# Swapping side chains on an antibody against a DjlA-like protein

The surface this antibody covered was a patchwork of helices and loops, with hydrophobic side chains lying beside polar and charged ones. It belonged to a co-chaperone DjlA N-terminal domain-containing protein from Bacteroidota.

The target sequence, possibly a single domain of that protein: MYTNVVNNQDQALCHLFFHCCLEDNQFTEAEMDNLSGKLVTLGLQPKVHIKDELISYRSYKPSITSENEKAYLAWLIQLIRPVNELALYSYCVELCISDPTLDAREASFLSLLAEILDIRPDIAMIIEKLMAQRKTVELQKVF

The starting antibody, an Fv of heavy and light variable domains: VH: EVQLVESGGGLVQPGGSLRLSCAASEFTISDYIMSWVRQAPGKGLEWVSVIISVGVTNYADSVKGRFTISRDSSKNTLYLQMNSLRAEDTAVYYCARNLQPGVFEYWGQGTLVTVSS VL: DIQMTQPPSPLFASVGDRVTITCRASQSIYDWLAWYQQKPGKAPKLLIYKADTLHSGVPSRFSGSGSETEFTLTISSLQPDDFATYYCQQDNDFPFTFGQGTKVEIK

Co-folded model of the target and the binder:
């Protein structure tokens, strides 16, 4: 049960980012190092050992279904206590896109997250489009 | 004015059960994070349980598996079902409306639970 | 669990005194600390949250400070209504934990 292992803001943010990244429950060392660098830059390093938290996330991730995902995300967000919800959303969109398109699962997850963060659907769509376009430029090296 | 009124406390034998109620007025209970906090006679405060607005719950280790927090939106009432009671559960039980998951903004006056042979 | 430690009770003071009550956390809780006042036979009352944010309706003579592991509640000029027990409490981690309380008594 995620309520037994996600107990504070630092863990909740870390696990939210895992949930954005881990479609097939795999995580390369390079991806872990990159995510760790993001969490350090965000000031989370003192309380989070990323490899231990990933083990914890994997222990409960199979219990997260389309039926209970909204409740799970609400639990994480109330621990994070975001004041810059648009920025948080943009980080999550960036992590979800490995190519410039979102699959149906990612779109559903981001829709739930935007709802919980009280982000207007039109603003959420603009952020998604912005992050997708930035990813396209990164991959194709063209505007 | 926000009001929280606990009831259902009393004397119960070890191993017994008791259900506490907390009637809320001036707000809709399901829109808020709600908690139970207890205080043993002459002792400090101990967080017991929380329910967030979407219905996810959490518990102190000392009560996990024995106590269940719930709510009834039609009655605007929070509940604490206490099973397998022990002497160390003897306390005044407060219901609270949270400002944040761990910040207890409004408190009821409490109801005493005594667990004794 | 995060342990919250307050100085031994009671703390003796007179009306008009500047009173400081300290609280120490066993690990960093950033600024996720609340202060409560409790009088005999009454429920606790929230005074301060997020270390230094005064809750609505609390007199301005109350203030909070500190971060990480060391925190202070200050009453700038003690009033007769302020003789009570004061609890610190961390809201950084489940389970949320309280200090044992500091009772302010008349000198």
């Amino acid at each position: 049960m995620y309520t037994n292992v996600v107990n504070n803001q630092d863990q909740a943010l870390c696990h939210l980012f895992f949930h954005c990244c881990l479609e097939d429950n795999q995580f390369t060392e390079a991806e872990m190092d990159n995510l760790s660098g993001k969490l350090v830059t965000l000031g989370l390093q003192p309380k989070v050992h990323i490899k231990d938290e990933l083990i914890s996330y994997r222990s409960y991730k199979p219990s997260i279904t389309s039926e209970n995902e909204k409740a799970y995300l609400a639990w994480l967000i109330q621990l994070i206590r975001p004041v810059n919800e648009l920025a948080l959303y943009s980080y999550c969109v960036e992590l979800c896109i490995s190519d410039p398109t979102l699959d149906a699962r990612e779109a559903s997850f981001l829709s739930l997250l935007a709802e919980i963060l009280d982000i207007r659907p039109d603003i959420a769509m603009i952020i998604e489009k912005l992050m997708a376009q930035r990813k396209t430029v990164e991959l194709q090296k063209v505007f | 004015e926000v009001q929280l009124v606990e009831s259902g406390g009393g004397l119960v034998q070890p191993g017994g059960s008791l259900r506490l109620s907390c009637a809320a007025s001036e707000f809709t209970i399901s829109d808020y994070i709600m908690s139970w906090v207890r205080q043993a006679p002459g002792k400090g405060l101990e967080w017991v349980s929380v329910i967030i607005s979407v219905g996810v719950t959490n518990y102190a280790d000392s009560v996990k598996g024995r106590f269940t927090i719930s709510r009834d939106s039609s009655k605007n009432t929070l509940y604490l079902q206490m099973n397998s009671l022990r002497a160390e559960d003897t306390a005044v039980y407060y219901c609270a409306r949270n400002l944040q998951p761990g910040v207890f903004e409004y408190w009821g006056q409490g109801t005493l639970v005594t667990v004794s042979s | 669990d995060i342990q919250m430690t307050q100085p031994p009770s009671p703390l003796f003071a007179s009306v008009g005194d500047r009173v400081t009550i300290t609280c120490r956390a066993s690990q960093s809780i950033y600024d996720w600390l609340a202060w409560y006042q409790q009088k005999p036979g009454k429920a606790p009352k929230l005074l301060i949250y997020k270390a230094d944010t005064l809750h609505s309706g609390v007199p301005s003579r109350f203030s909070g400070s500190g971060s990480e592991t060391e925190f202070t509640l200050t009453i700038s000029s003690l009033q007769p209504d302020d003789f009570a027990t004061y609890y610190c409490q961390q809201d950084n981690d489940f389970p949320f934990t309280f200090g044992q309380g500091t009772k302010v008594e008349i000198k």

All structures and outcomes here were computed with a model, and none was verified by measurement. Antibody residues are labelled heavy or light and numbered sequentially along each chain. At each step, a script altered the incumbent, the best design so far.

## Step 1: heavy Ile52 to Val, light Asp93 to Tyr

Together, heavy Ile52 to Val and light Asp93 to Tyr sharply decreased predicted affinity. The isoleucine had rested against target Trp75 and Gln78, and the aspartate had hydrogen-bonded to target Asn8. The variant could not be placed reliably on the target, and the blame could not be divided between the swaps. Both were dropped.

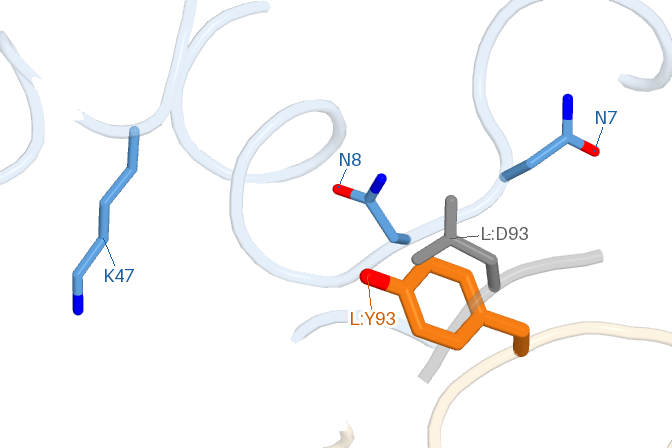
Light Asp93 to Tyr, with the old side chain in gray, the new one in orange, and target Asn7, Asn8 and Lys47 in blue. In every panel, a dashed line is a polar contact in that particular model; some don't hold up in repeat predictions, and the text doesn't count them.

## Step 2: light Asn92 to Pro

Per the model, light Asn92 to Pro probably lowered affinity a great deal. The asparagine, in CDR-L3, had only grazed target Asn7, Asn8, Gln9 and Arg81, yet no convincing complex emerged with proline. Proline restricts the backbone, so it may have distorted a loop whose neighbouring residues bonded to the target. The starting design stayed.

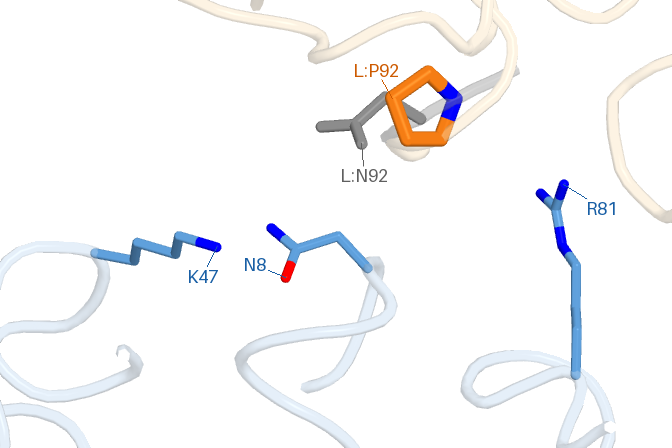
Light Asn92 to Pro, with target Asn8, Lys47 and Arg81.

## Step 3: light Tyr30 to Arg, light Asp93 to Ser

Introduced into the incumbent, light Tyr30 to Arg and light Asp93 to Ser produced a gain in predicted binding. The tyrosine, in CDR-L1, had hydrogen-bonded to target Asp10 and leaned on Lys47. Arginine formed a salt bridge with target Asp10, hydrogen-bonded to Gln9 and the backbone of Gly43, and lay against Gln45. Serine kept the hydrogen bond to target Asn8, with less packing.

A long, positive side chain plausibly suited this cluster of hydrogen-bond acceptors, although neither swap was tested alone. Both were carried forward.

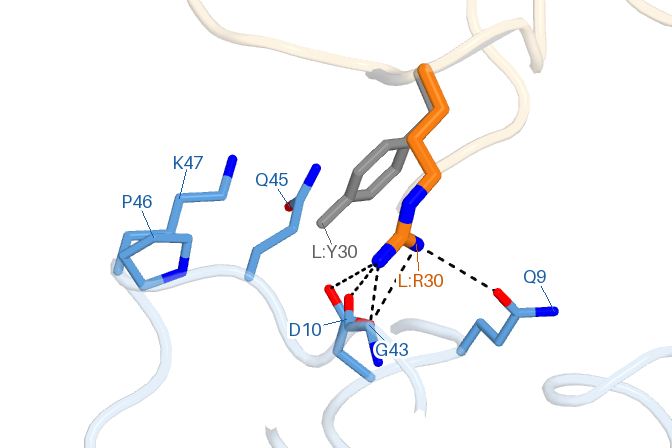
Light Tyr30 to Arg, with target Gln9, Asp10, Gly43, Gln45 and Lys47.

## Step 4: heavy Thr57 to Ile

With the incumbent as the baseline, heavy Thr57 to Ile kept predicted affinity about level. Either side chain at this CDR-H2 position merely brushed target Thr3. Nearby, heavy Val56 gained contact with target Tyr2 and heavy Asn58 bonded to the backbone of target Thr3, while heavy Ile52 lost its contact with target Gln78. The swap was not kept.

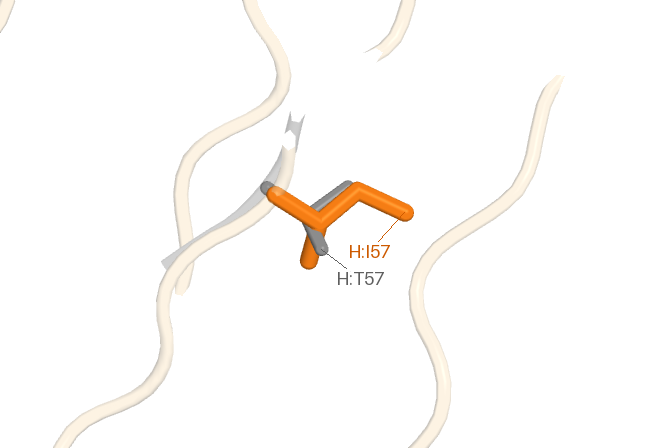
Heavy Thr57 to Ile, with no target residue close enough to draw.

## Step 5: heavy Asn58 to Tyr

In the heavy Asn58 to Tyr variant, modelled recognition of the target was far poorer. The asparagine had sat against target Trp75, and with tyrosine the model found no dependable binding arrangement. The larger ring may have had no room beside the tryptophan. Asparagine stayed.

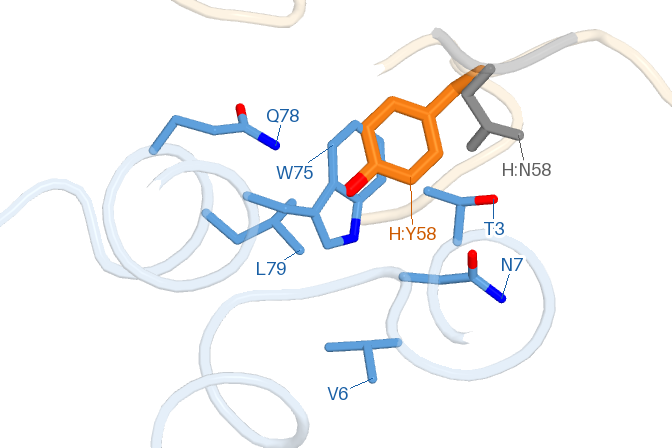
Heavy Asn58 to Tyr, laid onto the earlier design's pose, with target Thr3, Val6, Asn7, Trp75, Gln78 and Leu79.

## Step 6: light Ser93 to Val

Light Ser93 to Val was worth a look, because it severely impaired predicted binding. Serine had hydrogen-bonded to target Asn8, whereas the valine variant had no trustworthy placement and was discarded. Valine lacks a hydroxyl and branches next to the backbone, which may have crowded this polar target loop.

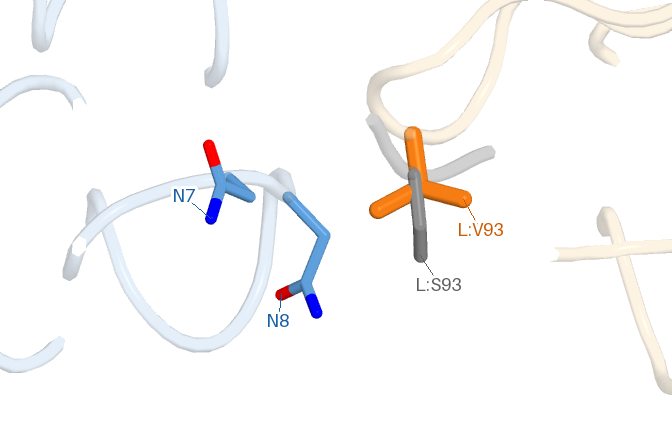
Light Ser93 to Val, with target Asn7 and Asn8.

## Step 7: heavy Thr57 to Leu

Within the antibody, the heavy Thr57 to Leu swap decreased predicted affinity and was rejected. Leucine, like threonine, hardly reached target Thr3, while heavy Ile52 lost contact with target Ala74. The cost may have been indirect, but the contacts did not clearly explain why leucine fared worse than isoleucine.

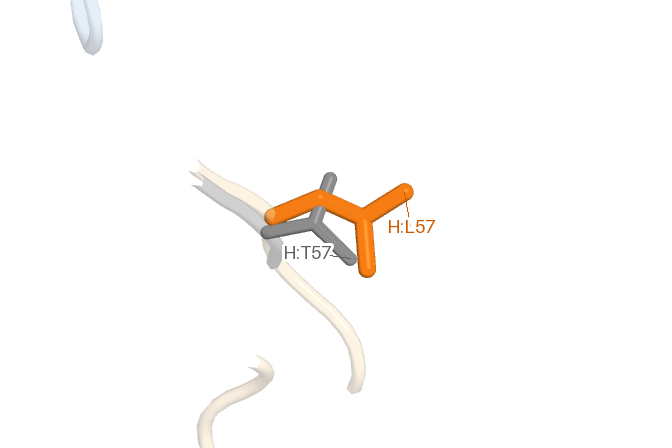
Heavy Thr57 to Leu, with no target residue near enough to show.

## Step 8: light Ser93 to Gly

Per the model, light Ser93 to Gly probably did not alter affinity. Glycine gave up the hydrogen bond to target Asn8 and only skimmed that residue and Asn7. The bond therefore looked dispensable, which pointed to bulk as valine's likelier problem. The incumbent kept serine.

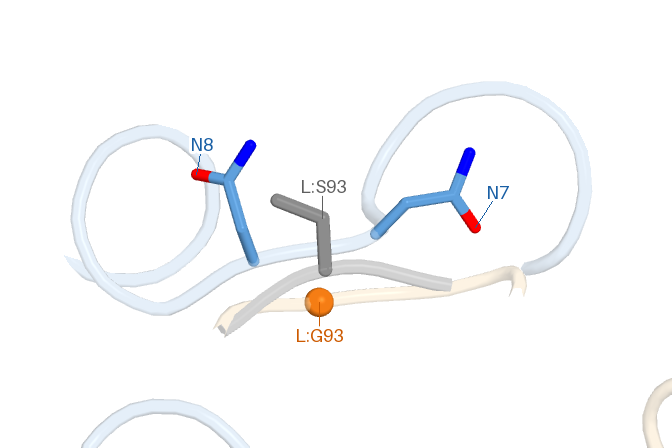
Light Ser93 to Gly, with target Asn7 and Asn8.

## Step 9: heavy Ile52 to Ser, heavy Thr57 to Ser

Introduced into the incumbent, heavy Ile52 to Ser and heavy Thr57 to Ser produced a loss in predicted binding. The isoleucine had spanned target Ala74, Trp75 and Gln78, but its replacement reached only Trp75. Heavy position 57 remained marginal. New contacts from heavy Ile33, Val56 and Asn58 did not make up the difference.

Thinner hydrophobic cover on the target helix was a plausible cause, though the pairing left that unproven. Neither swap was kept.

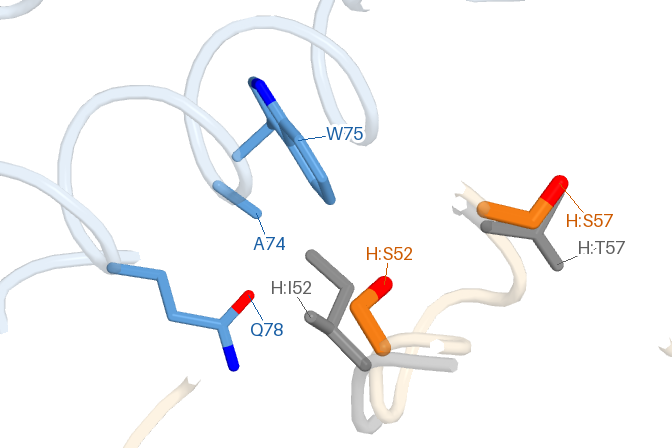
Heavy Ile52 to Ser and heavy Thr57 to Ser, with target Ala74, Trp75 and Gln78.

## Step 10: light Asn92 to Ser

Compared with the incumbent, light Asn92 to Ser held computed affinity near baseline. Serine still grazed target Asn7, Asn8 and Gln9, though no longer Arg81. This tolerance fitted the idea that proline had hurt through the backbone. Asparagine was retained.

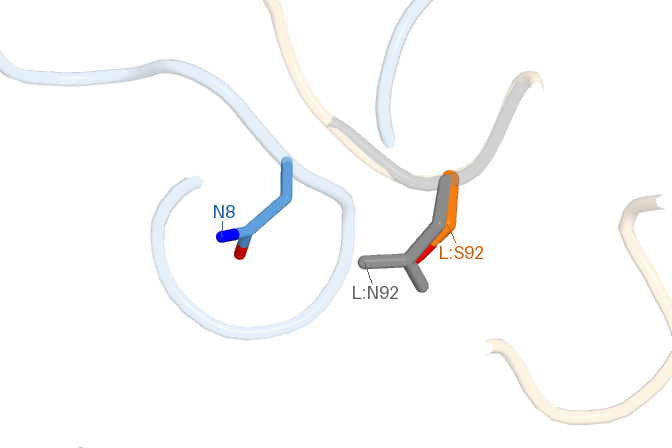
Light Asn92 to Ser, with target Asn8.

## Step 11: heavy Phe104 to Tyr

In the heavy Phe104 to Tyr variant, predicted recognition of the target was better. Neither ring made lasting contact with the target, but heavy Pro101, also in CDR-H3, now settled against target Arg81. The added hydroxyl may have shifted how the loop sat. This variant became the incumbent.

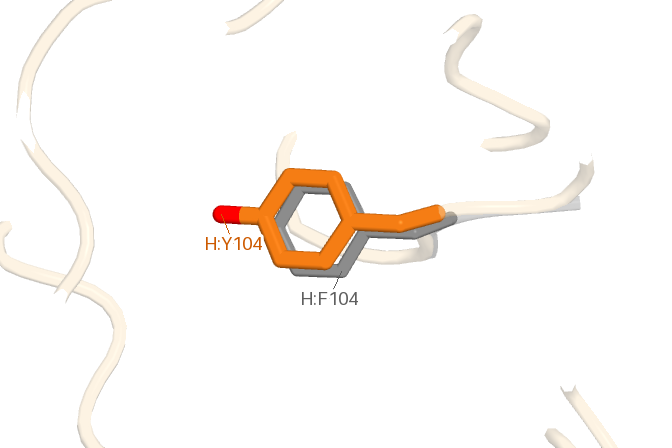
Heavy Phe104 to Tyr, with no target residue close enough to draw.

## Step 12: heavy Gln100 to Ile

Heavy Gln100 to Ile merited a look, because it hardly moved predicted binding. Glutamine had hydrogen-bonded to target Arg81, which isoleucine scarcely reached. The backbone of heavy Pro101 picked up a hydrogen bond to the same arginine, perhaps compensating. Glutamine stayed.

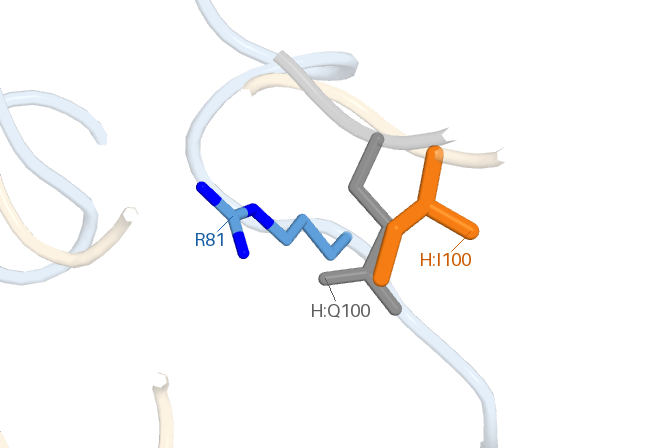
Heavy Gln100 to Ile, with target Arg81.

## Step 13: light Ser28 to Gly

The light Ser28 to Gly swap left the antibody's expected affinity essentially unaltered. The serine's backbone had hydrogen-bonded to target Lys47, while glycine made only glancing contact with target Gln45 and Lys47. That CDR-L1 bond apparently contributed little, and the incumbent stood.

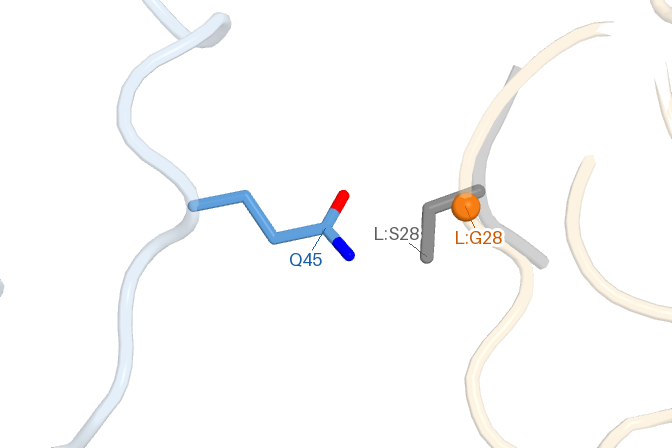
Light Ser28 to Gly, with target Gln45.

## Step 14: light Ser93 to Ala

Per the model, light Ser93 to Ala probably lowered affinity. Alanine lost the hydrogen bond to target Asn8 and only brushed it and Asn7. The backbone bond from light Ser28 to target Lys47 also disappeared.

Each bond had seemed expendable alone, so the contacts offered an incomplete explanation. Perhaps a side chain here had to repay its bulk with a polar contact, a cost that glycine avoided. Serine stayed.

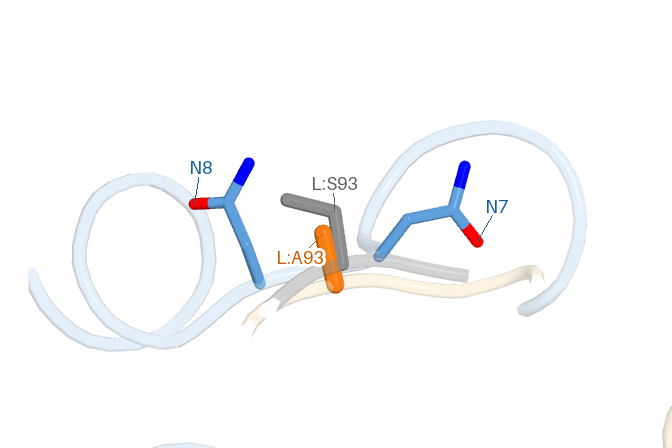
Light Ser93 to Ala, with target Asn7 and Asn8.

## Step 15: heavy Pro101 to Ile, heavy Val103 to Ala

Introduced into the incumbent, heavy Pro101 to Ile and heavy Val103 to Ala produced a gain in modelled binding. Isoleucine lay against target Gln78 and Arg81, as proline had, and heavy position 103 made no consistent target contact either way. Around them, heavy Ile33 took over from heavy Ile52 against target Gln78, heavy Gln100 packed against target Arg81, and light Trp32 hydrogen-bonded to target Gln9.

These scattered changes suggested that the interface had resettled, though neither swap could be credited alone. Both were carried forward.

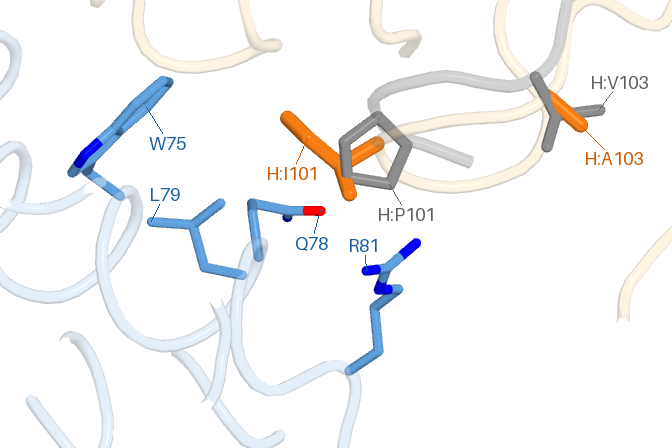
Heavy Pro101 to Ile and heavy Val103 to Ala, with target Trp75, Gln78, Leu79 and Arg81.

## Step 16: light Phe94 to Ser

With the incumbent as the baseline, light Phe94 to Ser lowered predicted affinity. The phenyl ring had nestled among target Asn7, Trp75 and Leu79. Serine preserved the backbone-to-backbone hydrogen bond with target Asn7 and added another bond to that residue, but lost the packing. The extra polar contact seemed a poor trade for a ring covering hydrophobic surface, and the swap was dropped.

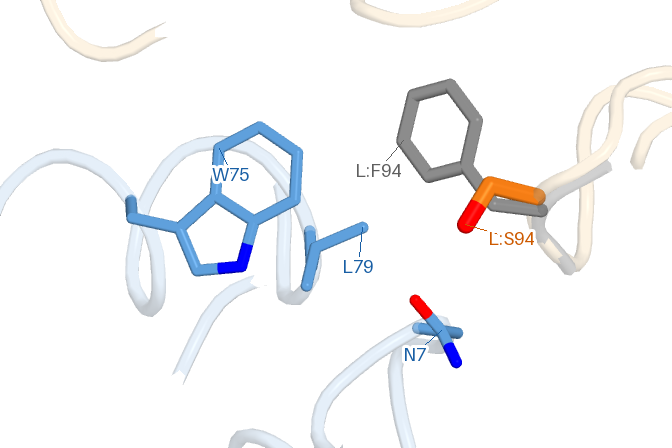
Light Phe94 to Ser, with target Asn7, Trp75 and Leu79.

## The resulting design

The best design came from step 15 and was predicted to bind far better than the start. It carried light Tyr30 to Arg, light Asp93 to Ser, heavy Pro101 to Ile, heavy Val103 to Ala and heavy Phe104 to Tyr.

Its sequence: VH: EVQLVESGGGLVQPGGSLRLSCAASEFTISDYIMSWVRQAPGKGLEWVSVIISVGVTNYADSVKGRFTISRDSSKNTLYLQMNSLRAEDTAVYYCARNLQIGAYEYWGQGTLVTVSS VL: DIQMTQPPSPLFASVGDRVTITCRASQSIRDWLAWYQQKPGKAPKLLIYKADTLHSGVPSRFSGSGSETEFTLTISSLQPDDFATYYCQQDNSFPFTFGQGTKVEIK

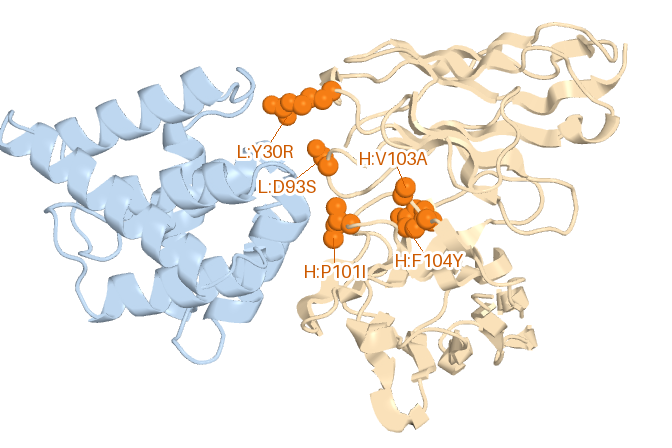
The whole final complex, with the target in pale blue, the antibody in pale orange and the side chains that differ from the start as orange spheres.

## What this target wanted from a binder

The predictions favored hydrophobic cover over the target helix bearing Ala71, Ala74, Trp75 and Leu79. Heavy Ile52, Val54 and Val56 supplied aliphatic side chains, and light Phe94 supplied an aromatic ring. Beside them, heavy Ile33 and Ile101 met target Gln78. Target Arg81 formed a salt bridge with light Asp91 and was flanked by light Trp32 and heavy Gln100 and Ile101.

On the polar side, the favored design paired a positive light Arg30, facing target Asp10, with a small light Ser93, facing target Asn8. Glycine served about as well as that serine. Positions without direct contact counted too, as heavy Tyr104 showed.

The predictions argued against proline at light 92, valine or alanine at light 93, serine at light 94, leucine at heavy 57 and tyrosine at heavy 58. Shrinking heavy Ile52 also looked risky, although it was only tried alongside other swaps.